# Notebook: reworking a nanobody against an SseB N-terminal domain-containing protein

The target was an SseB protein N-terminal domain-containing protein from Methanobrevibacter, and the binder was a nanobody. Residues are numbered sequentially along each chain as shown, not by an antibody scheme.

Target: MEINIEELKKVTLYCPTYKVDDDMNFIAFGDENNFKIAVFTTEEKYEAGYEYLKLDQQEQEYSLYTTDMELFIELAVNDDGFSGLIVNLPEDNMIVDSEKLASLK

Starting nanobody: EVQLVESGGGLVQPGGSLRLSCTASGMISLILEMGWYRQAPGNQRELAATINRRGTTTYADSVKGRFTISRDKNTVYLQMNSLKPEDTAVYYCHLDALKSGRTLGDYWGQGTQVTVSS

Structures and outcomes alike were computed, not measured, and real binding may differ.

The site combined a helix carrying L71, E74 and L75, strands carrying D23, M24, N25, F26, Y65 and D68, and a loop with D79. It offered greasy patches edged with acid. In the starting model, binder L30 and L32 lay along the helix, R53 and R54 faced its acidic side, and L98 sat between F26 and L75. K99 paired with D23, G101 reached D79, and R102, T103 and L104 ran beside the strand from D23 to F26.

## 1. L32->Y

The first change was in CDR1, where the binder's L32 rested against the target's L71. The variant was a poorer predicted binder, so the starting design remained the working design. Y32 was not placed reliably in the model. Tyrosine is larger and more polar than leucine, which may have suited the greasy L71 less well.

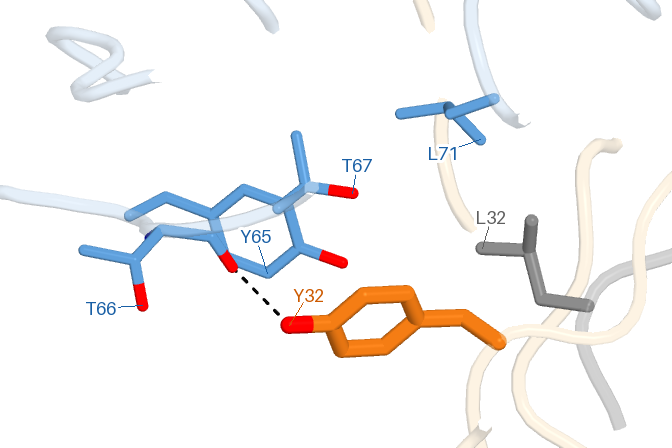
Close-up of L32->Y, with the old side chain in gray, the new one in orange and the target's Y65, T66, T67 and L71 in blue. Throughout, dashed lines are the polar contacts of just the one model drawn; the discussion ignores those that don't recur across predictions.

## 2. S29->G/R54->Q

Two changes were made together. In CDR1, S29 hydrogen-bonded to the target's D79; in CDR2, R54 formed a salt bridge with D68. This variant, too, was a poorer predicted binder and was set aside. Neither new residue had a dependable position. Glutamine has no charge to pair with D68, and glycine has no side chain to offer D79, but the two effects cannot be separated here.

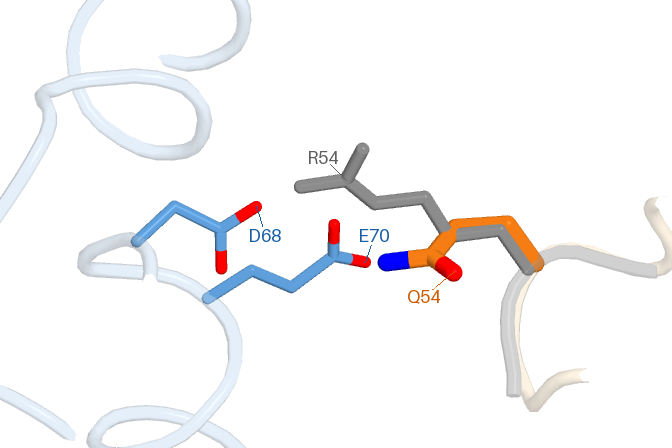
Close-up of R54->Q, laid onto the earlier design's pose, with the target's D68 and E70.

## 3. R53->F

The binder's R53, in CDR2, made salt bridges with the target's D68 and E74 and lay over L71. Replacing it with phenylalanine gave a better predicted binder, and F53 was carried forward. The new ring rested against E70, L71 and E74. The likely gain was a greasy aromatic surface over L71, apparently worth more than the lost charge pairs, while neighbouring R54 still faced the acids.

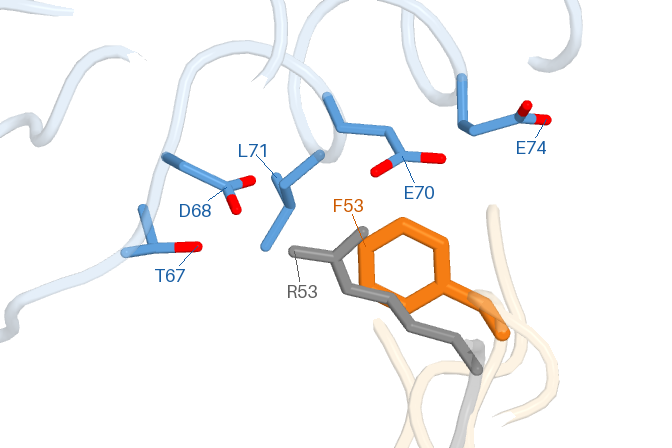
Close-up of R53->F, with the target's T67, D68, E70, L71 and E74.

## 4. S100->N/G101->M

Both changes fell in CDR3. S100 made only slight contact with the target's F35 and D79, while G101 used its backbone to hydrogen-bond to D79. With asparagine and methionine in their places, the variant was a far poorer predicted binder, and the working design kept S100 and G101. The model gave neither new side chain a trustworthy position. A long, greasy methionine may have fitted badly beside charged D79, though the pair was tested only as a unit.

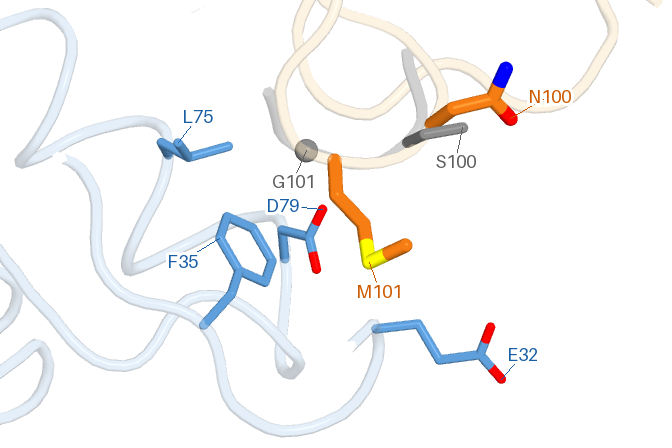
Close-up of S100->N/G101->M, with the target's E32, F35, L75 and D79.

## 5. G101->S

Here G101 was changed alone, with S100 left in place. The glycine's backbone hydrogen bond to the target's D79 was again the contact at stake. The variant was a far poorer predicted binder and was not kept. S101 had no reliable placement. Serine is small and polar, so neither bulk nor greasiness readily accounts for the size of the drop, and the contacts leave it unexplained.

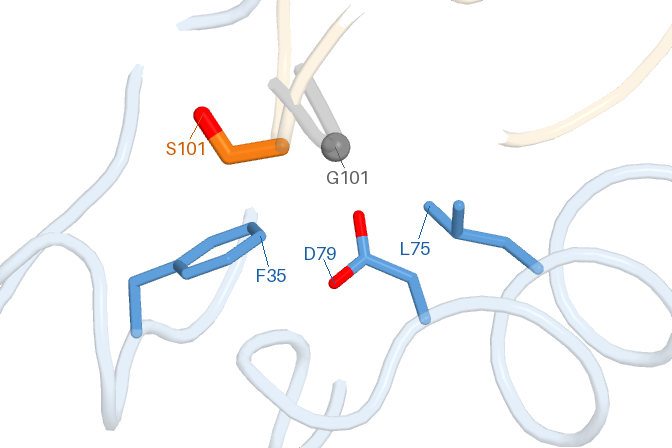
Close-up of G101->S, with the target's F35, L75 and D79.

## 6. F53->R/R54->S

This variant put arginine back at position 53 and removed it from 54. In the working design, F53 covered E70, L71 and E74 on the target, and R54 made salt bridges with D68 and E70 while lying against E70. The result was a poorer predicted binder, so F53 and R54 stayed. R53 did pair with D68 and touch L71, but S54 found no lasting partner. One arginine probably could not replace both the aromatic surface and the second residue's charge.

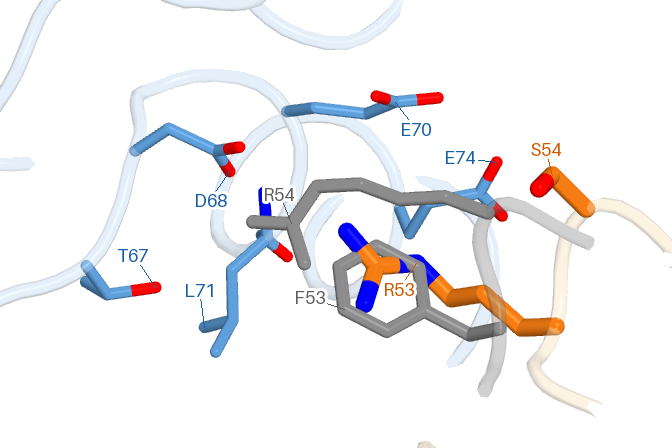
Close-up of F53->R/R54->S, with the target's T67, D68, E70, L71 and E74.

## 7. G101->T/R102->G

G101 held the target's D79 through its backbone. Next to it, R102 hydrogen-bonded to Y18 and, through its side chain, to the backbone of F26; it also lay against F26 and A28 and shared a backbone-to-backbone hydrogen bond with F26. Changing both residues gave a poorer predicted binder, and neither change was kept. T101 turned up against E32, while G102 retained only the backbone pairing with F26. Losing the arginine side chain probably cost contacts, but threonine's share of the blame is unknown.

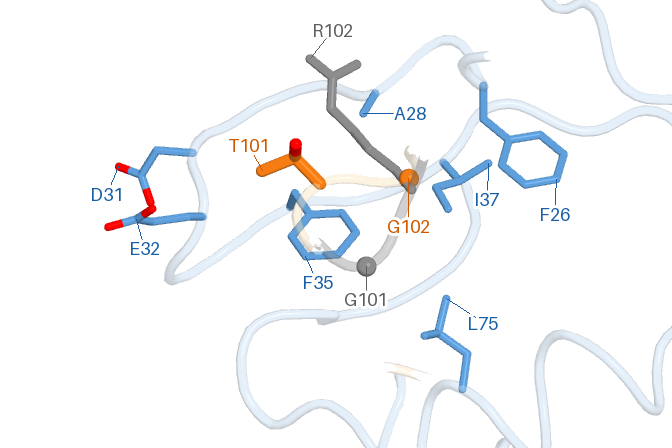
Close-up of G101->T/R102->G, with the target's F26, A28, D31, E32, F35, I37 and L75.

## 8. G101->I

Isoleucine was placed where G101's backbone hydrogen-bonded to the target's D79. It made a far poorer predicted binder, and glycine was retained. No convincing position emerged for I101. A branched, greasy side chain offers nothing polar to an aspartate, which may be part of the reason.

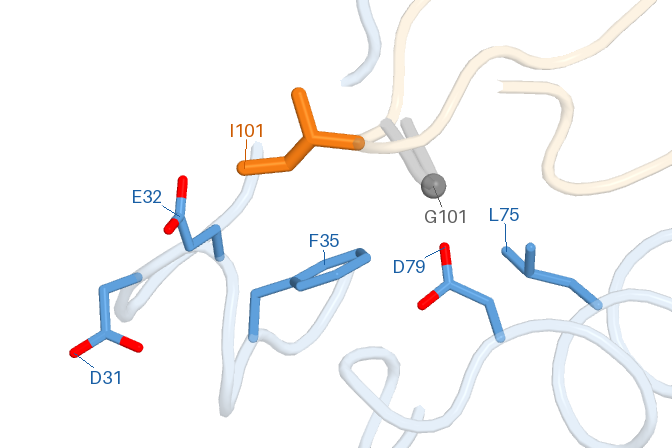
Close-up of G101->I, with the target's D31, E32, F35, L75 and D79.

## 9. G101->R

The same glycine, with the same backbone link to D79, was next changed to arginine. On charge alone, arginine might look well matched to that acid. Even so, the variant was a far poorer predicted binder, and the working design was unchanged. R101 could not be placed with any certainty. Its length may have outweighed the favourable charge.

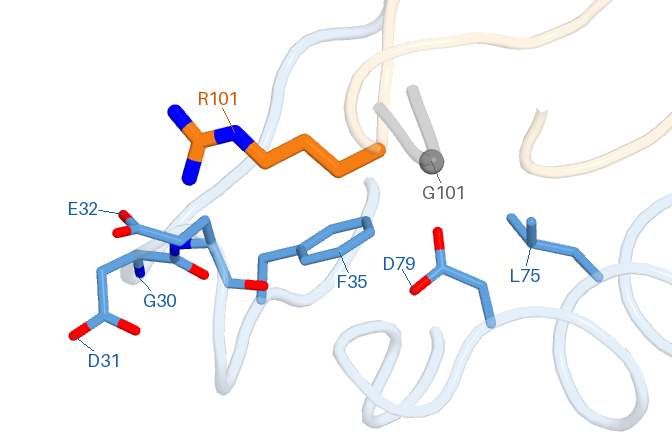
Close-up of G101->R, with the target's G30, D31, E32, F35, L75 and D79.

## 10. T103->R

T103, further along CDR3, lay against the target's D23 and N25 and hydrogen-bonded to N25. With arginine there, the variant was about as good a predicted binder as before; with no gain to justify it, the change was not adopted. R103 still touched D23 and N25, but the hydrogen bond to N25 was gone, as were those from the binder's R102 to Y18 and to the backbone of F26. A positive charge close to D23 may have offset these losses.

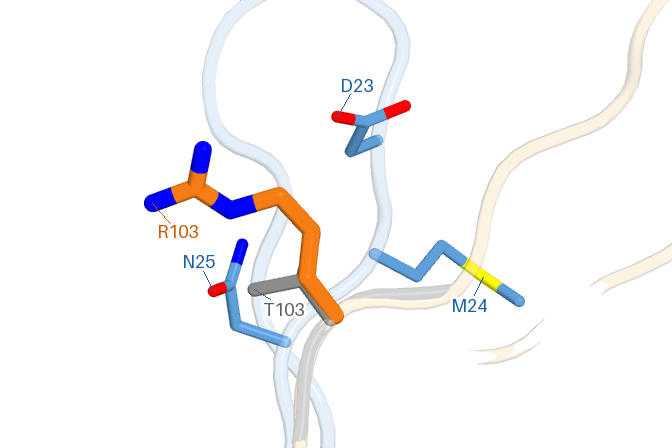
Close-up of T103->R, with the target's D23, M24 and N25.

## 11. F53->I/G101->E

This pair joined two separate regions. F53 lay over the target's E70, L71 and E74, and G101's backbone held D79. Together the changes made a far poorer predicted binder, and both were dropped. Neither I53 nor E101 was positioned dependably. Glutamate would bring a second negative charge towards D79, a plausible source of repulsion, but the part played by isoleucine cannot be isolated.

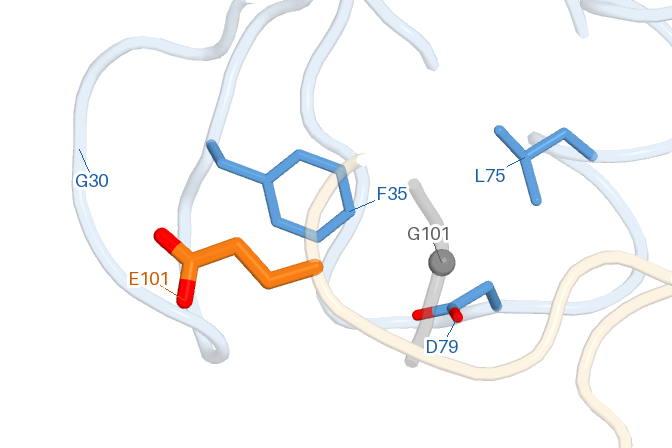
Close-up of G101->E, laid onto the earlier design's pose, with the target's G30, F35, L75 and D79.

## 12. F53->S/R54->S

Both CDR2 contact residues were changed to serine. F53 had covered E70, L71 and E74 on the target, and R54 had paired with D68 and E70. The variant was a far poorer predicted binder, leaving the working design as it was. The model was unsure where either serine belonged. Two short, neutral side chains supply neither the greasy surface nor the positive charge, which probably explains much of the loss.

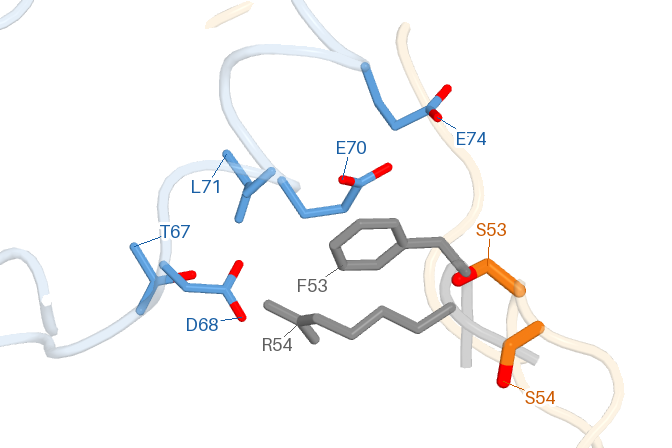
Close-up of F53->S/R54->S, with the target's T67, D68, E70, L71 and E74.

## 13. S100->N/G101->S

Serine returned at position 101, this time with asparagine beside it. S100 had only grazed the target's F35 and D79, and G101 had held D79 through its backbone. This variant was a better predicted binder, and both changes were carried forward. S101 hydrogen-bonded to D79 and rested against F82, while the binder's R102 gained contact with F35. N100 itself had no lasting contact. A small polar residue suits D79, but the contacts do not show why serine fared well here and badly beside S100.

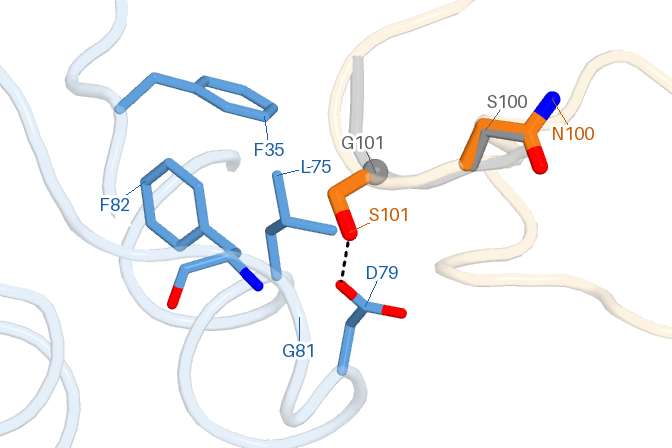
Close-up of S100->N/G101->S, with the target's F35, L75, D79, G81 and F82.

## 14. L98->I

L98, in CDR3, nestled against the target's F26 and L75. Isoleucine, an equally greasy residue with a different branching pattern, took its place. The variant was a far better predicted binder, and I98 joined the working design. I98 left F26 and lay against L71 and L75 on the helix. Elsewhere, the binder's L30 gained contact with N78, R102 moved off A28, and T103 no longer rested against N25. The altered shape may have suited the two leucines better, though these modest shifts do not fully explain so large a gain.

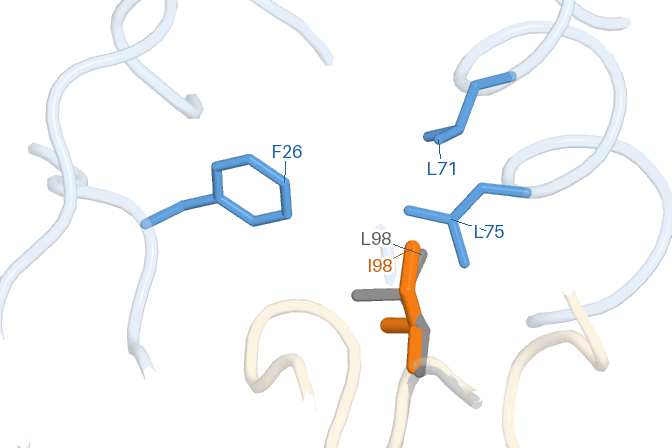
Close-up of L98->I, with the target's F26, L71 and L75.

## 15. S29->R

S29, in CDR1, hydrogen-bonded to the target's D79 and lay against it. Arginine in its place would bring a positive charge to the acid. The variant was a far poorer predicted binder, so S29 stayed. R29 had no settled position in the model. The much larger side chain may have been hard to accommodate where a small serine had fitted.

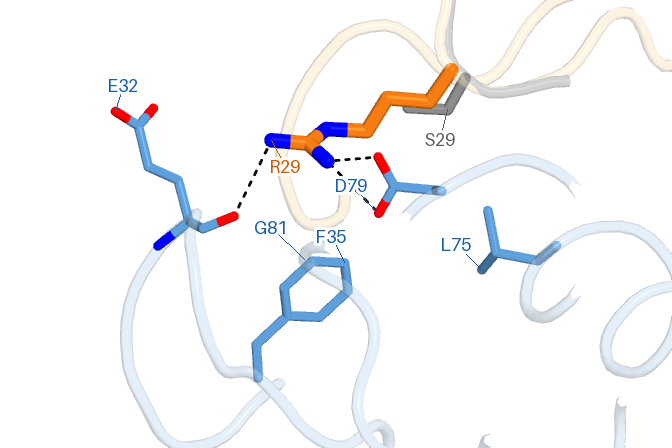
Close-up of S29->R, with the target's E32, F35, L75, D79 and G81.

## 16. R54->Y

R54 made salt bridges with the target's D68 and E70 and lay against E70. Changing it alone to tyrosine gave a poorer predicted binder, and arginine was kept. Y54 hydrogen-bonded to D68 and still rested against E70, so contact was not lost altogether. What tyrosine lacks is a positive charge to pair with the two acids, the likeliest reason for the decline.

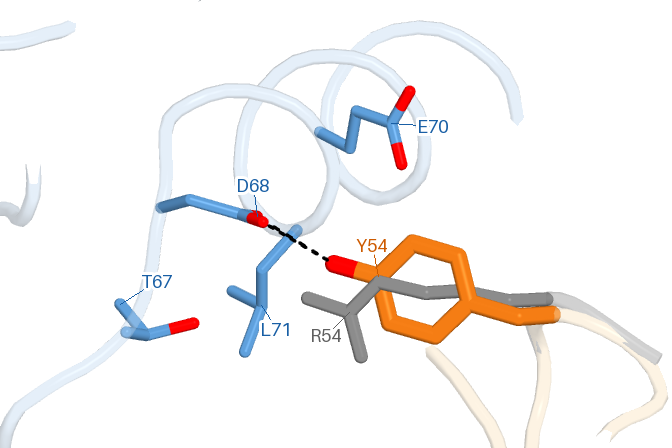
Close-up of R54->Y, with the target's T67, D68, E70 and L71.

## The final design

The overall best was the working design reached with L98->I. It differed from the start by R53->F, L98->I, S100->N and G101->S, and was a far better predicted binder, with a confidently modelled interface.

Final nanobody: EVQLVESGGGLVQPGGSLRLSCTASGMISLILEMGWYRQAPGNQRELAATINFRGTTTYADSVKGRFTISRDKNTVYLQMNSLKPEDTAVYYCHLDAIKNSRTLGDYWGQGTQVTVSS

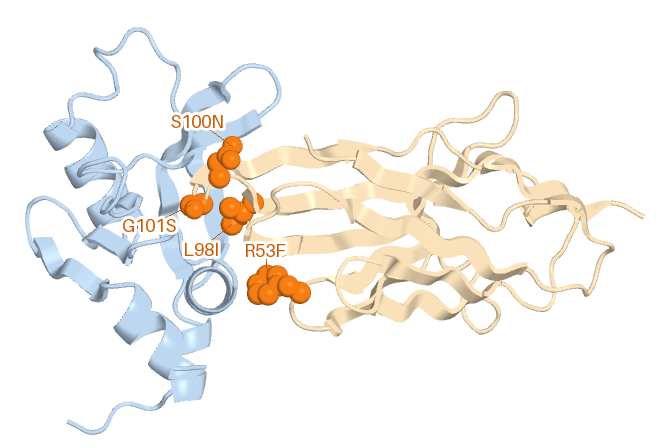
The whole final complex, with the target in pale blue, the binder in pale orange and the side chains that differ from the start as orange spheres.

## What this target wants from a binder

The predictions favor a greasy surface over the target's helix, framed by well-placed polar and positive groups. At 53, phenylalanine over L71 did better than arginine; isoleucine and serine failed there only in company with other changes. At 98, isoleucine against L71 and L75 was strongly preferred to leucine. L32 is best left greasy, since tyrosine did worse.

Position 54 wants arginine for D68 and E70. Tyrosine alone was poorer, and glutamine and serine appeared only in losing pairs. Near D79, small residues are favored: serine at 29, and at 101 either the original glycine or serine accompanied by N100. Serine at 101 without N100 did badly, and N100 was never tested alone. Large side chains at 101 are best avoided, even a positive one facing the acid.

Along the strand, threonine and arginine were about equal at 103. R102 made many contacts, but its replacement was tried only together with a change at 101. K99, which paired with D23, and L104, which lay against M24, F26 and Y65, were never varied; keeping them is sensible, but their importance is untested.